Client: The target is a carrier domain-containing protein from Pseudoalteromonas.

Target sequence: MATRESLLDYIQQFLEERGVLLASSSLESYNFVTEGALDSFEILTLTMGIEAHFSVEVSPELLLDEKNAIVGNLVSAVLGKA

Starting antibody: VH: QVQLQQSGADLVRPGASVKLSCTASGFTYSFFFIHWVKQRPEQGLEWIGRIAPNSGVQKYAPKFQDKATLTADTSSNTAYLQLSSLTSEDTAVYYCGRDDADASWGQGTTLTVSS VL: DIVMTQSQKLMSTSVGDRVSITCKASQIIDEPVAWYQQKPGQSPKPLIYLASKRYTGVPDRFTGSGSGTDFTLTINNVQSDDLADYFCLQFKQLPYTFGAGTKLELK

Modelled complex:
């Protein structure tokens, strides 16, 4: 079941697997695009992973809004579509 | 639509270094990563690495980690691929490309390494 | 590294045919697979991402399918303009890796 906590944990693990180590207190404000952490292929892999793991729909249009590259905003947008 | 214009063909000697360029035009506000790909007829396409131009953050395929250096100049909208200690194995066509939904590639730069 | 294998190097076809080009991954990928088309003297052009989603402007006669390790690009009603090289790419993990390509030519 998708919750704010479970989505944050998923994204944190995804970032950690790609060499991004963040304190949990810094996660929600992290911008994975402007920090250069994730390219477009990696963003597609992340959104597909969220869809599969949480059985939710994550539209590609959601990432057209650049504020949704901030982890906390992405989580809110995913939960808001429910 | 963003177009990627690559520098022209180059002929260089073994042991030299070369810097290939990739300039974006028609730029609109968005975040793009520039990827570099090497193409040889018998070895196919090989991903070299990518750079985030705004932050300068790079990632490389391990095979190219000691061969290639990626840089970017945001003031000129240009990304660069520098290849060092050139050998005949570096003779190839080099492409730059974006990875977004409209993914576009440059026209390619032919590099010939010959004595 | 994930190896992407295109077992068919060359395929002969006729205009109007249906052709299936395959790509096999050395480990489970699921969906982060793309397909590219390259005509002689041109740079690769994107066709498919996430195994089955078409890039903007790609005709619907191009369809992608597959998951796990086995992926297929299907071209329905082949046109003369479709004669090109076709490459798969995995982008599940770095380094991104391409298949060696399949050349589609006219019988």
């Amino acid at each position: 079941m998708a919750t704010r906590e479970s989505l944050l944990d998923y994204i944190q693990q995804f970032l950690e697997e790609r060499g991004v180590l963040l304190a949990s207190s810094s996660l929600e404000s992290y911008n994975f695009v402007t920090e250069g952490a994730l390219d477009s292929f990696e963003i597609l892999t992340l959104t597909m992973g969220i869809e599969a793991h949480f059985s939710v729909e994550v539209s590609p249009e959601l990432l057209l809004d650049e504020k949704n590259a901030i982890v906390g905003n992405l989580v809110s947008a995913v939960l808001g579509k429910a | 639509q963003v177009q990627l214009q690559q520098s022209g063909a180059d002929l260089v000697r073994p042991g030299a270094s070369v810097k290939l360029s990739c300039t974006a035009s028609g730029f609109t506000y968005s975040f793009f990563f520039i990827h570099w790909v090497k193409q040889r007829p018998e070895q196919g396409l090989e991903w070299i690495g990518r750079i985030a131009p705004n932050s300068g953050v790079q990632k490389y395929a391990p095979k190219f980690q000691d061969k290639a250096t990626l840089t970017a100049d945001t003031s000129s909208n240009t990304a660069y691929l520098q290849l060092s200690s050139l050998t005949s194995e570096d003779t190839a066509v080099y492409y730059c490309g974006r990875d977004d939904a409209d993914a576009s590639w440059g026209q390619g730069t032919t590099l010939t390494v010959s004595s | 590294d994930i190896v992407m294998t295109q077992s068919q190097k060359l395929m002969s076809t006729s205009v109007g045919d249906r052709v299936s080009i395959t790509c096999k991954a050395s480990q489970i990928i699921d969906e982060p697979v793309a397909w590219y088309q390259q005509k002689p003297g041109q740079s690769p052009k994107p066709l498919i991402y996430l195994a089955s989603k078409r890039y903007t402007g790609v005709p619907d006669r191009f369809t992608g399918s597959g998951s796990g390790t086995d992926f297929t690009l299907t071209i329905n009603n082949v046109q003369s303009d479709d004669l090109a090289d076709y490459f798969c790419l995995q982008f599940k993990q770095l380094p991104y890796t391409f298949g060696a390509g399949t050349k589609l030519e006219l019988k």

Consultant: All structures and binding changes here are computer predictions, with nothing measured at the bench.

Client: The first trial is light P32Y/Y96N, numbering each chain sequentially. P32 in CDR-L1 rests on target T45 and M48, while Y96 in CDR-L3 hydrogen-bonds to target D39 and touches F41. What happens?

Consultant: The modelled interaction gets much weaker, with no reliable placement for the antibody. Asparagine may fall short of D39, or tyrosine may crowd the helix at T45.

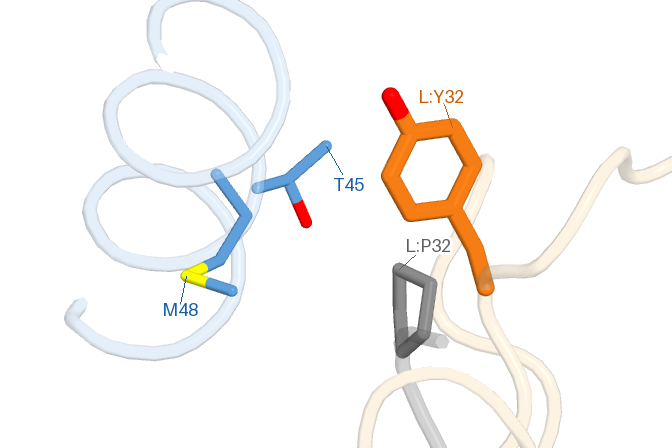
Light P32Y beside target T45 and M48, with the old side chain gray, the new orange and the target blue. The close-ups each come from a single predicted structure, whose polar contacts are dashed; a bond that most other predictions lack is treated as absent in the text.

Client: What about light F91L/Y96R? F91, also in CDR-L3, lies against target F41 and L44.

Consultant: The predicted interaction is far weaker, and no dependable pose emerges. Arginine could in principle pair with D39, but removing two rings around F41 probably costs too much.

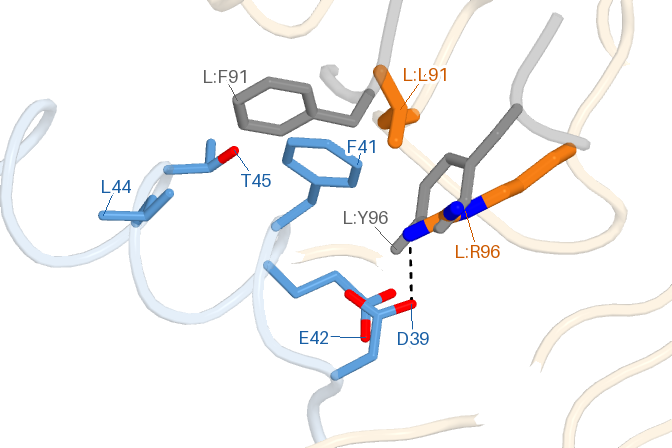
Light F91L/Y96R with target D39, F41, E42, L44 and T45.

Client: Next is heavy D99L with light K92Q. D99 in CDR-H3 hydrogen-bonds to target S40 and touches F41, close to the like-charged D39. K92 grazes target R18.

Consultant: This greatly weakens the modelled interaction and leaves the pose uncertain. Leucine removes a possible repulsion, but its side chain cannot hydrogen-bond to S40, which may matter more.

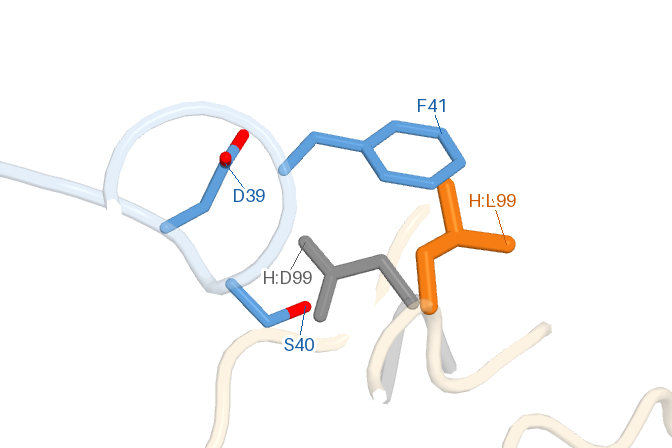
Heavy D99L with target D39, S40 and F41.

Client: And heavy S55A with light P32V? S55 in CDR-H2 skims target T34, E35 and G36, while P32 meets T45 and M48.

Consultant: The modelled interaction gets stronger, so both swaps enter the running best. A55 settles against target E35, though V32 only brushes its partners and heavy V57 loses target G36. Alanine may fit more snugly, but the contacts don't clearly explain the gain.

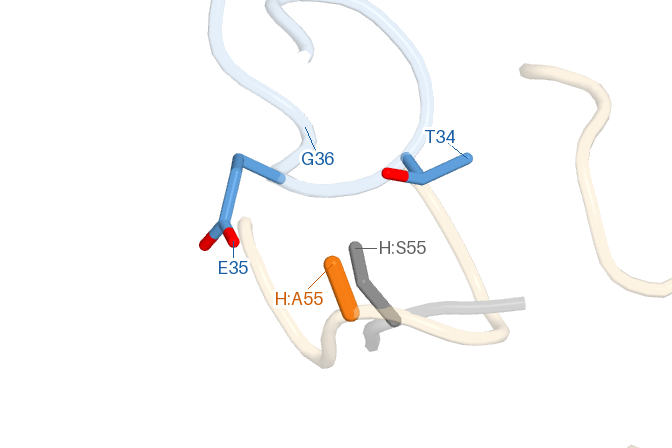
Heavy S55A with target T34, E35 and G36.

Client: Now heavy H35N with light F91L. H35 in CDR-H1 touches target D39 and F41. F91 covers F41 and L44, its backbone bonding to T45.

Consultant: The result is a much weaker predicted interaction, without a trustworthy pose. Both swaps shrink the lining around F41, so either could be responsible.

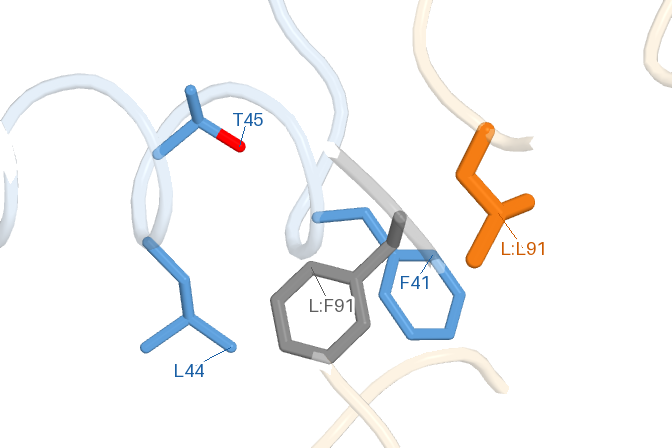
Light F91L with target F41, L44 and T45.

Client: How about heavy Y29S with light L94R? Y29 has no lasting target contact, and L94 in CDR-L3 just reaches target E42.

Consultant: Together they make the modelled interaction stronger and join the running best. R94 forms a salt bridge with E42, while S29 stays clear and heavy D99 loses a backbone bond to S40. The charge pairing is the likelier cause, though it isn't isolated.

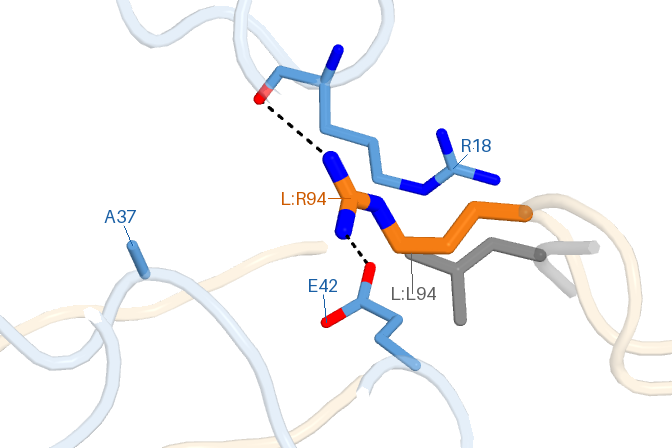
Light L94R with target R18, A37 and E42.

Client: Then heavy F33V with light R94K? F33 in CDR-H1 spans target loop residues G36, L38 and D39, and R94 holds that salt bridge.

Consultant: The predicted interaction becomes far weaker. K94 still pairs with E42, but V33 keeps only D39, and heavy R50 loses its close fit against D39. Poorer loop coverage is a plausible cause, though lysine may contribute.

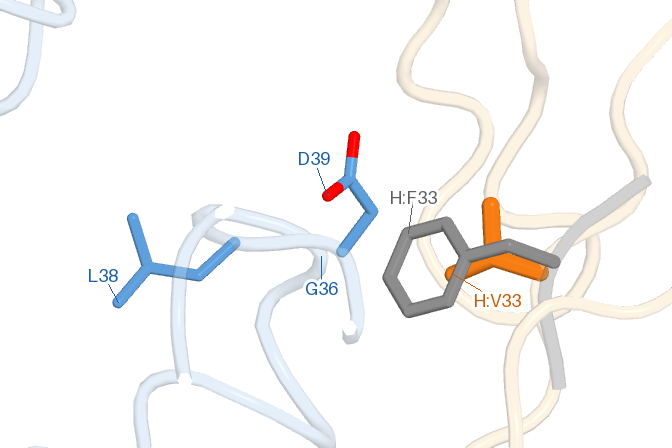
Heavy F33V with target G36, L38 and D39.

Client: Suppose we combine heavy D99L and light F91W, changing the partners of target S40 and of F41, L44 and T45?

Consultant: The antibody finds no convincing position, and the modelled interaction is much weaker. Leucine again gives up side-chain hydrogen bonding, and tryptophan may be too bulky here.

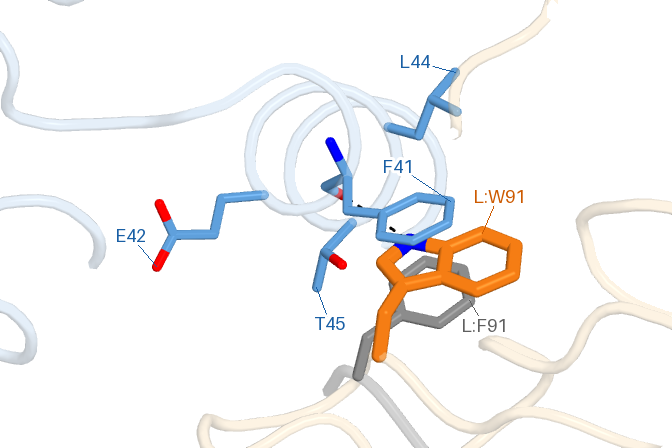
Light F91W with target F41, E42, L44 and T45.

Client: What of heavy F31W/R50I? F31 in CDR-H1 touches target T34. R50 in CDR-H2 bonds to the backbone of target G36 and A37 and forms salt bridges with D39 and E42.

Consultant: The modelled interaction gets weaker, and the pose shifts. W31 reaches target V33 and E66, I50 merely touches D39, and heavy F33 slips off G36 and L38. Arginine's polar network probably held the loop in place.

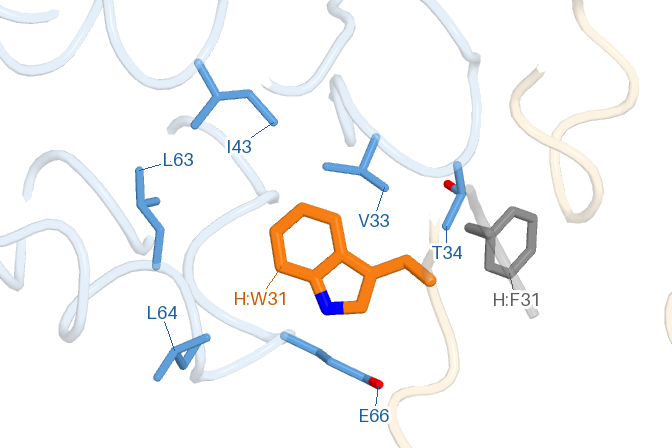
Heavy F31W with target V33, T34, I43, L63, L64 and E66.

Client: And heavy F33V/A52Y? F33 covers the target loop, while A52 in CDR-H2 barely reaches target G36.

Consultant: This gives a weaker predicted interaction. Y52 meets target V33 and G36, but heavy V33 touches only D39. The added ring apparently cannot replace the lost one.

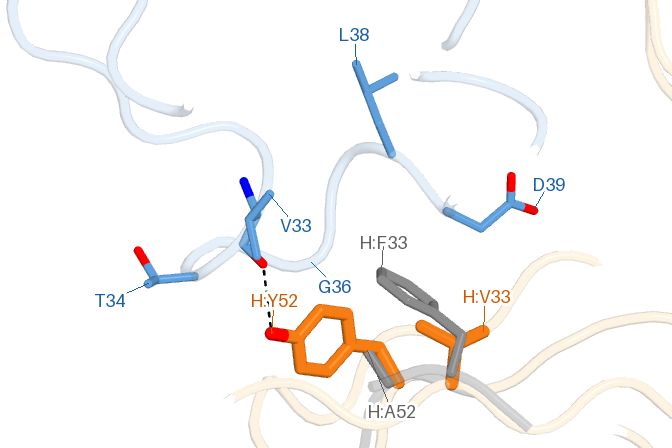
Heavy F33V/A52Y with target V33, T34, G36, L38 and D39.

Client: What if heavy R50G and light R94N replace both arginines that pair with target E42?

Consultant: The modelled interaction is then far weaker. Neither replacement keeps a steady contact, and the antibody shifts, bringing heavy F31 onto target L63. Those positive charges likely anchor it to the acidic patch.

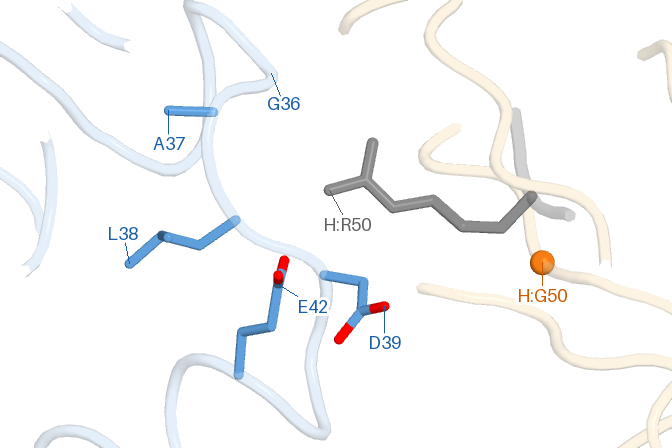
Heavy R50G with target G36, A37, L38, D39 and E42.

Client: Next comes heavy F31D with light V32L. In the running best, F31 touches target T34 and V32 touches T45.

Consultant: A stronger modelled interaction results, and both swaps are kept. L32 contacts target T45 and M48, while D31 only skims V33 and T34, and light Y49 eases off L44. Leucine may fill the space along the helix better, though D31 could share the credit.

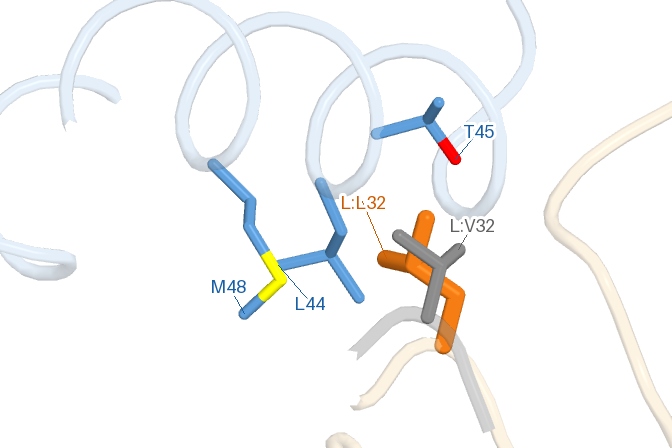
Light V32L with target L44, T45 and M48.

Client: How does heavy R50L/D99N fare? R50 grips the target loop and E42, and D99 makes several hydrogen bonds to target S40.

Consultant: The predicted interaction gets much weaker. L50 only touches D39 and N99 only F41, although heavy H35 picks up a bond to S40. Losing two polar networks probably outweighs any relief from neutralizing D99.

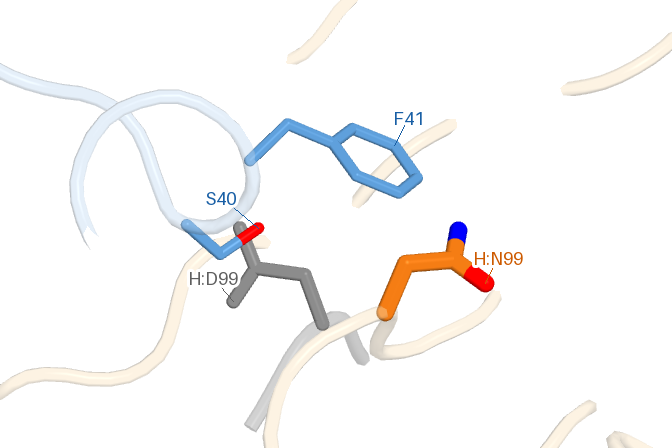
Heavy D99N with target S40 and F41, the old binder overlaid on the new pose.

Client: And heavy N54K with light L32V? N54 in CDR-H2 makes no steady contact, while L32 sits on target T45 and M48.

Consultant: The modelled interaction comes out weaker. K54 stays clear and V32 still touches both residues, so the contacts explain little. The result fits a preference for leucine, but lysine could also be responsible.

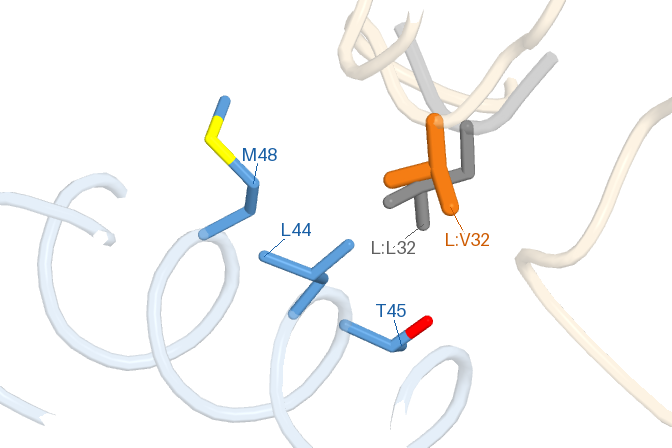
Light L32V with target L44, T45 and M48.

Client: What about heavy A101L/D102E? Neither CDR-H3 residue has a lasting target contact.

Consultant: The predicted interaction is essentially unchanged, so the running best stands. L101 grazes target L64 and E102 stays clear, suggesting both are peripheral.

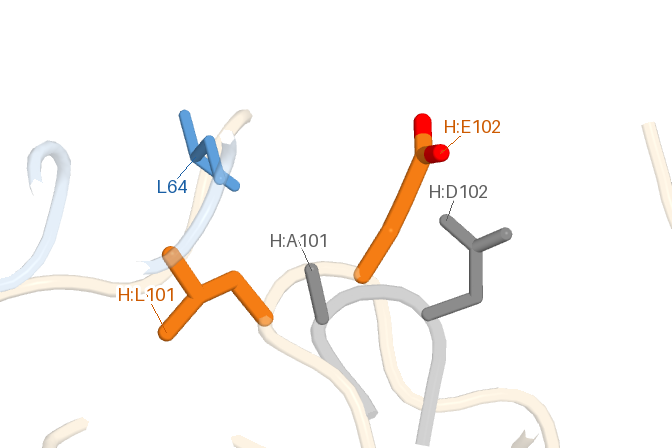
Heavy A101L/D102E with target L64.

Client: Then light L32I/Y49N? L32 contacts target T45 and M48, and framework residue Y49 brushes L44.

Consultant: These make the modelled interaction weaker. I32 keeps T45 but loses M48, while N49 still brushes L44. Branching near the backbone may suit this spot less well, though Y49N clouds the comparison.

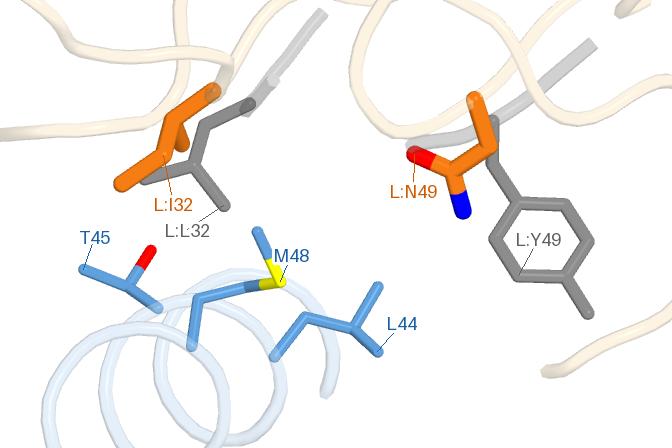
Light L32I/Y49N with target L44, T45 and M48.

Client: Which design is best overall?

Consultant: The one carrying heavy Y29S/F31D/S55A and light P32L/L94R. Its modelled interaction is far stronger than the start's, with moderate confidence in the interface.

Final antibody: VH: QVQLQQSGADLVRPGASVKLSCTASGFTSSDFFIHWVKQRPEQGLEWIGRIAPNAGVQKYAPKFQDKATLTADTSSNTAYLQLSSLTSEDTAVYYCGRDDADASWGQGTTLTVSS VL: DIVMTQSQKLMSTSVGDRVSITCKASQIIDELVAWYQQKPGQSPKPLIYLASKRYTGVPDRFTGSGSGTDFTLTINNVQSDDLADYFCLQFKQRPYTFGAGTKLELK

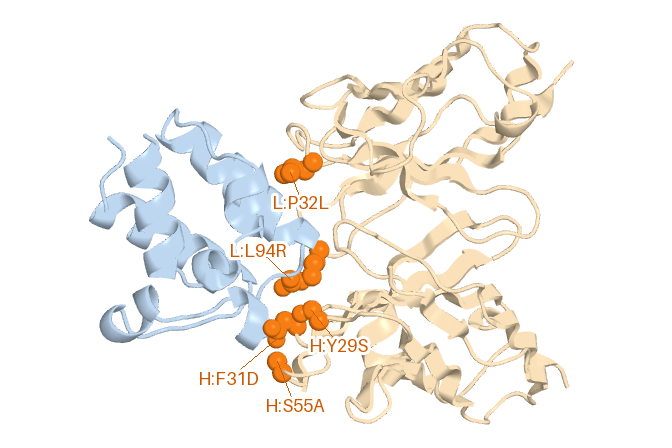
The final complex, with the target pale blue, the binder pale orange and changed side chains as orange spheres.

Client: So what does this target want?

Consultant: The predictions favor positive charge facing target D39 and E42, from heavy R50 and light R94, and hydrogen bonds to target S40 from heavy D99. They favor rings around target F41, from heavy H35 and light F91 and Y96, and heavy F33 across the neighboring loop. At the edges, leucine at light 32 appears to suit target T45 and M48, and alanine at heavy 55 fits against target E35.

They argue against shrinking those rings, enlarging light F91, or replacing heavy R50 or D99 with uncharged residues. Because every swap came paired with another, each individual preference remains an inference.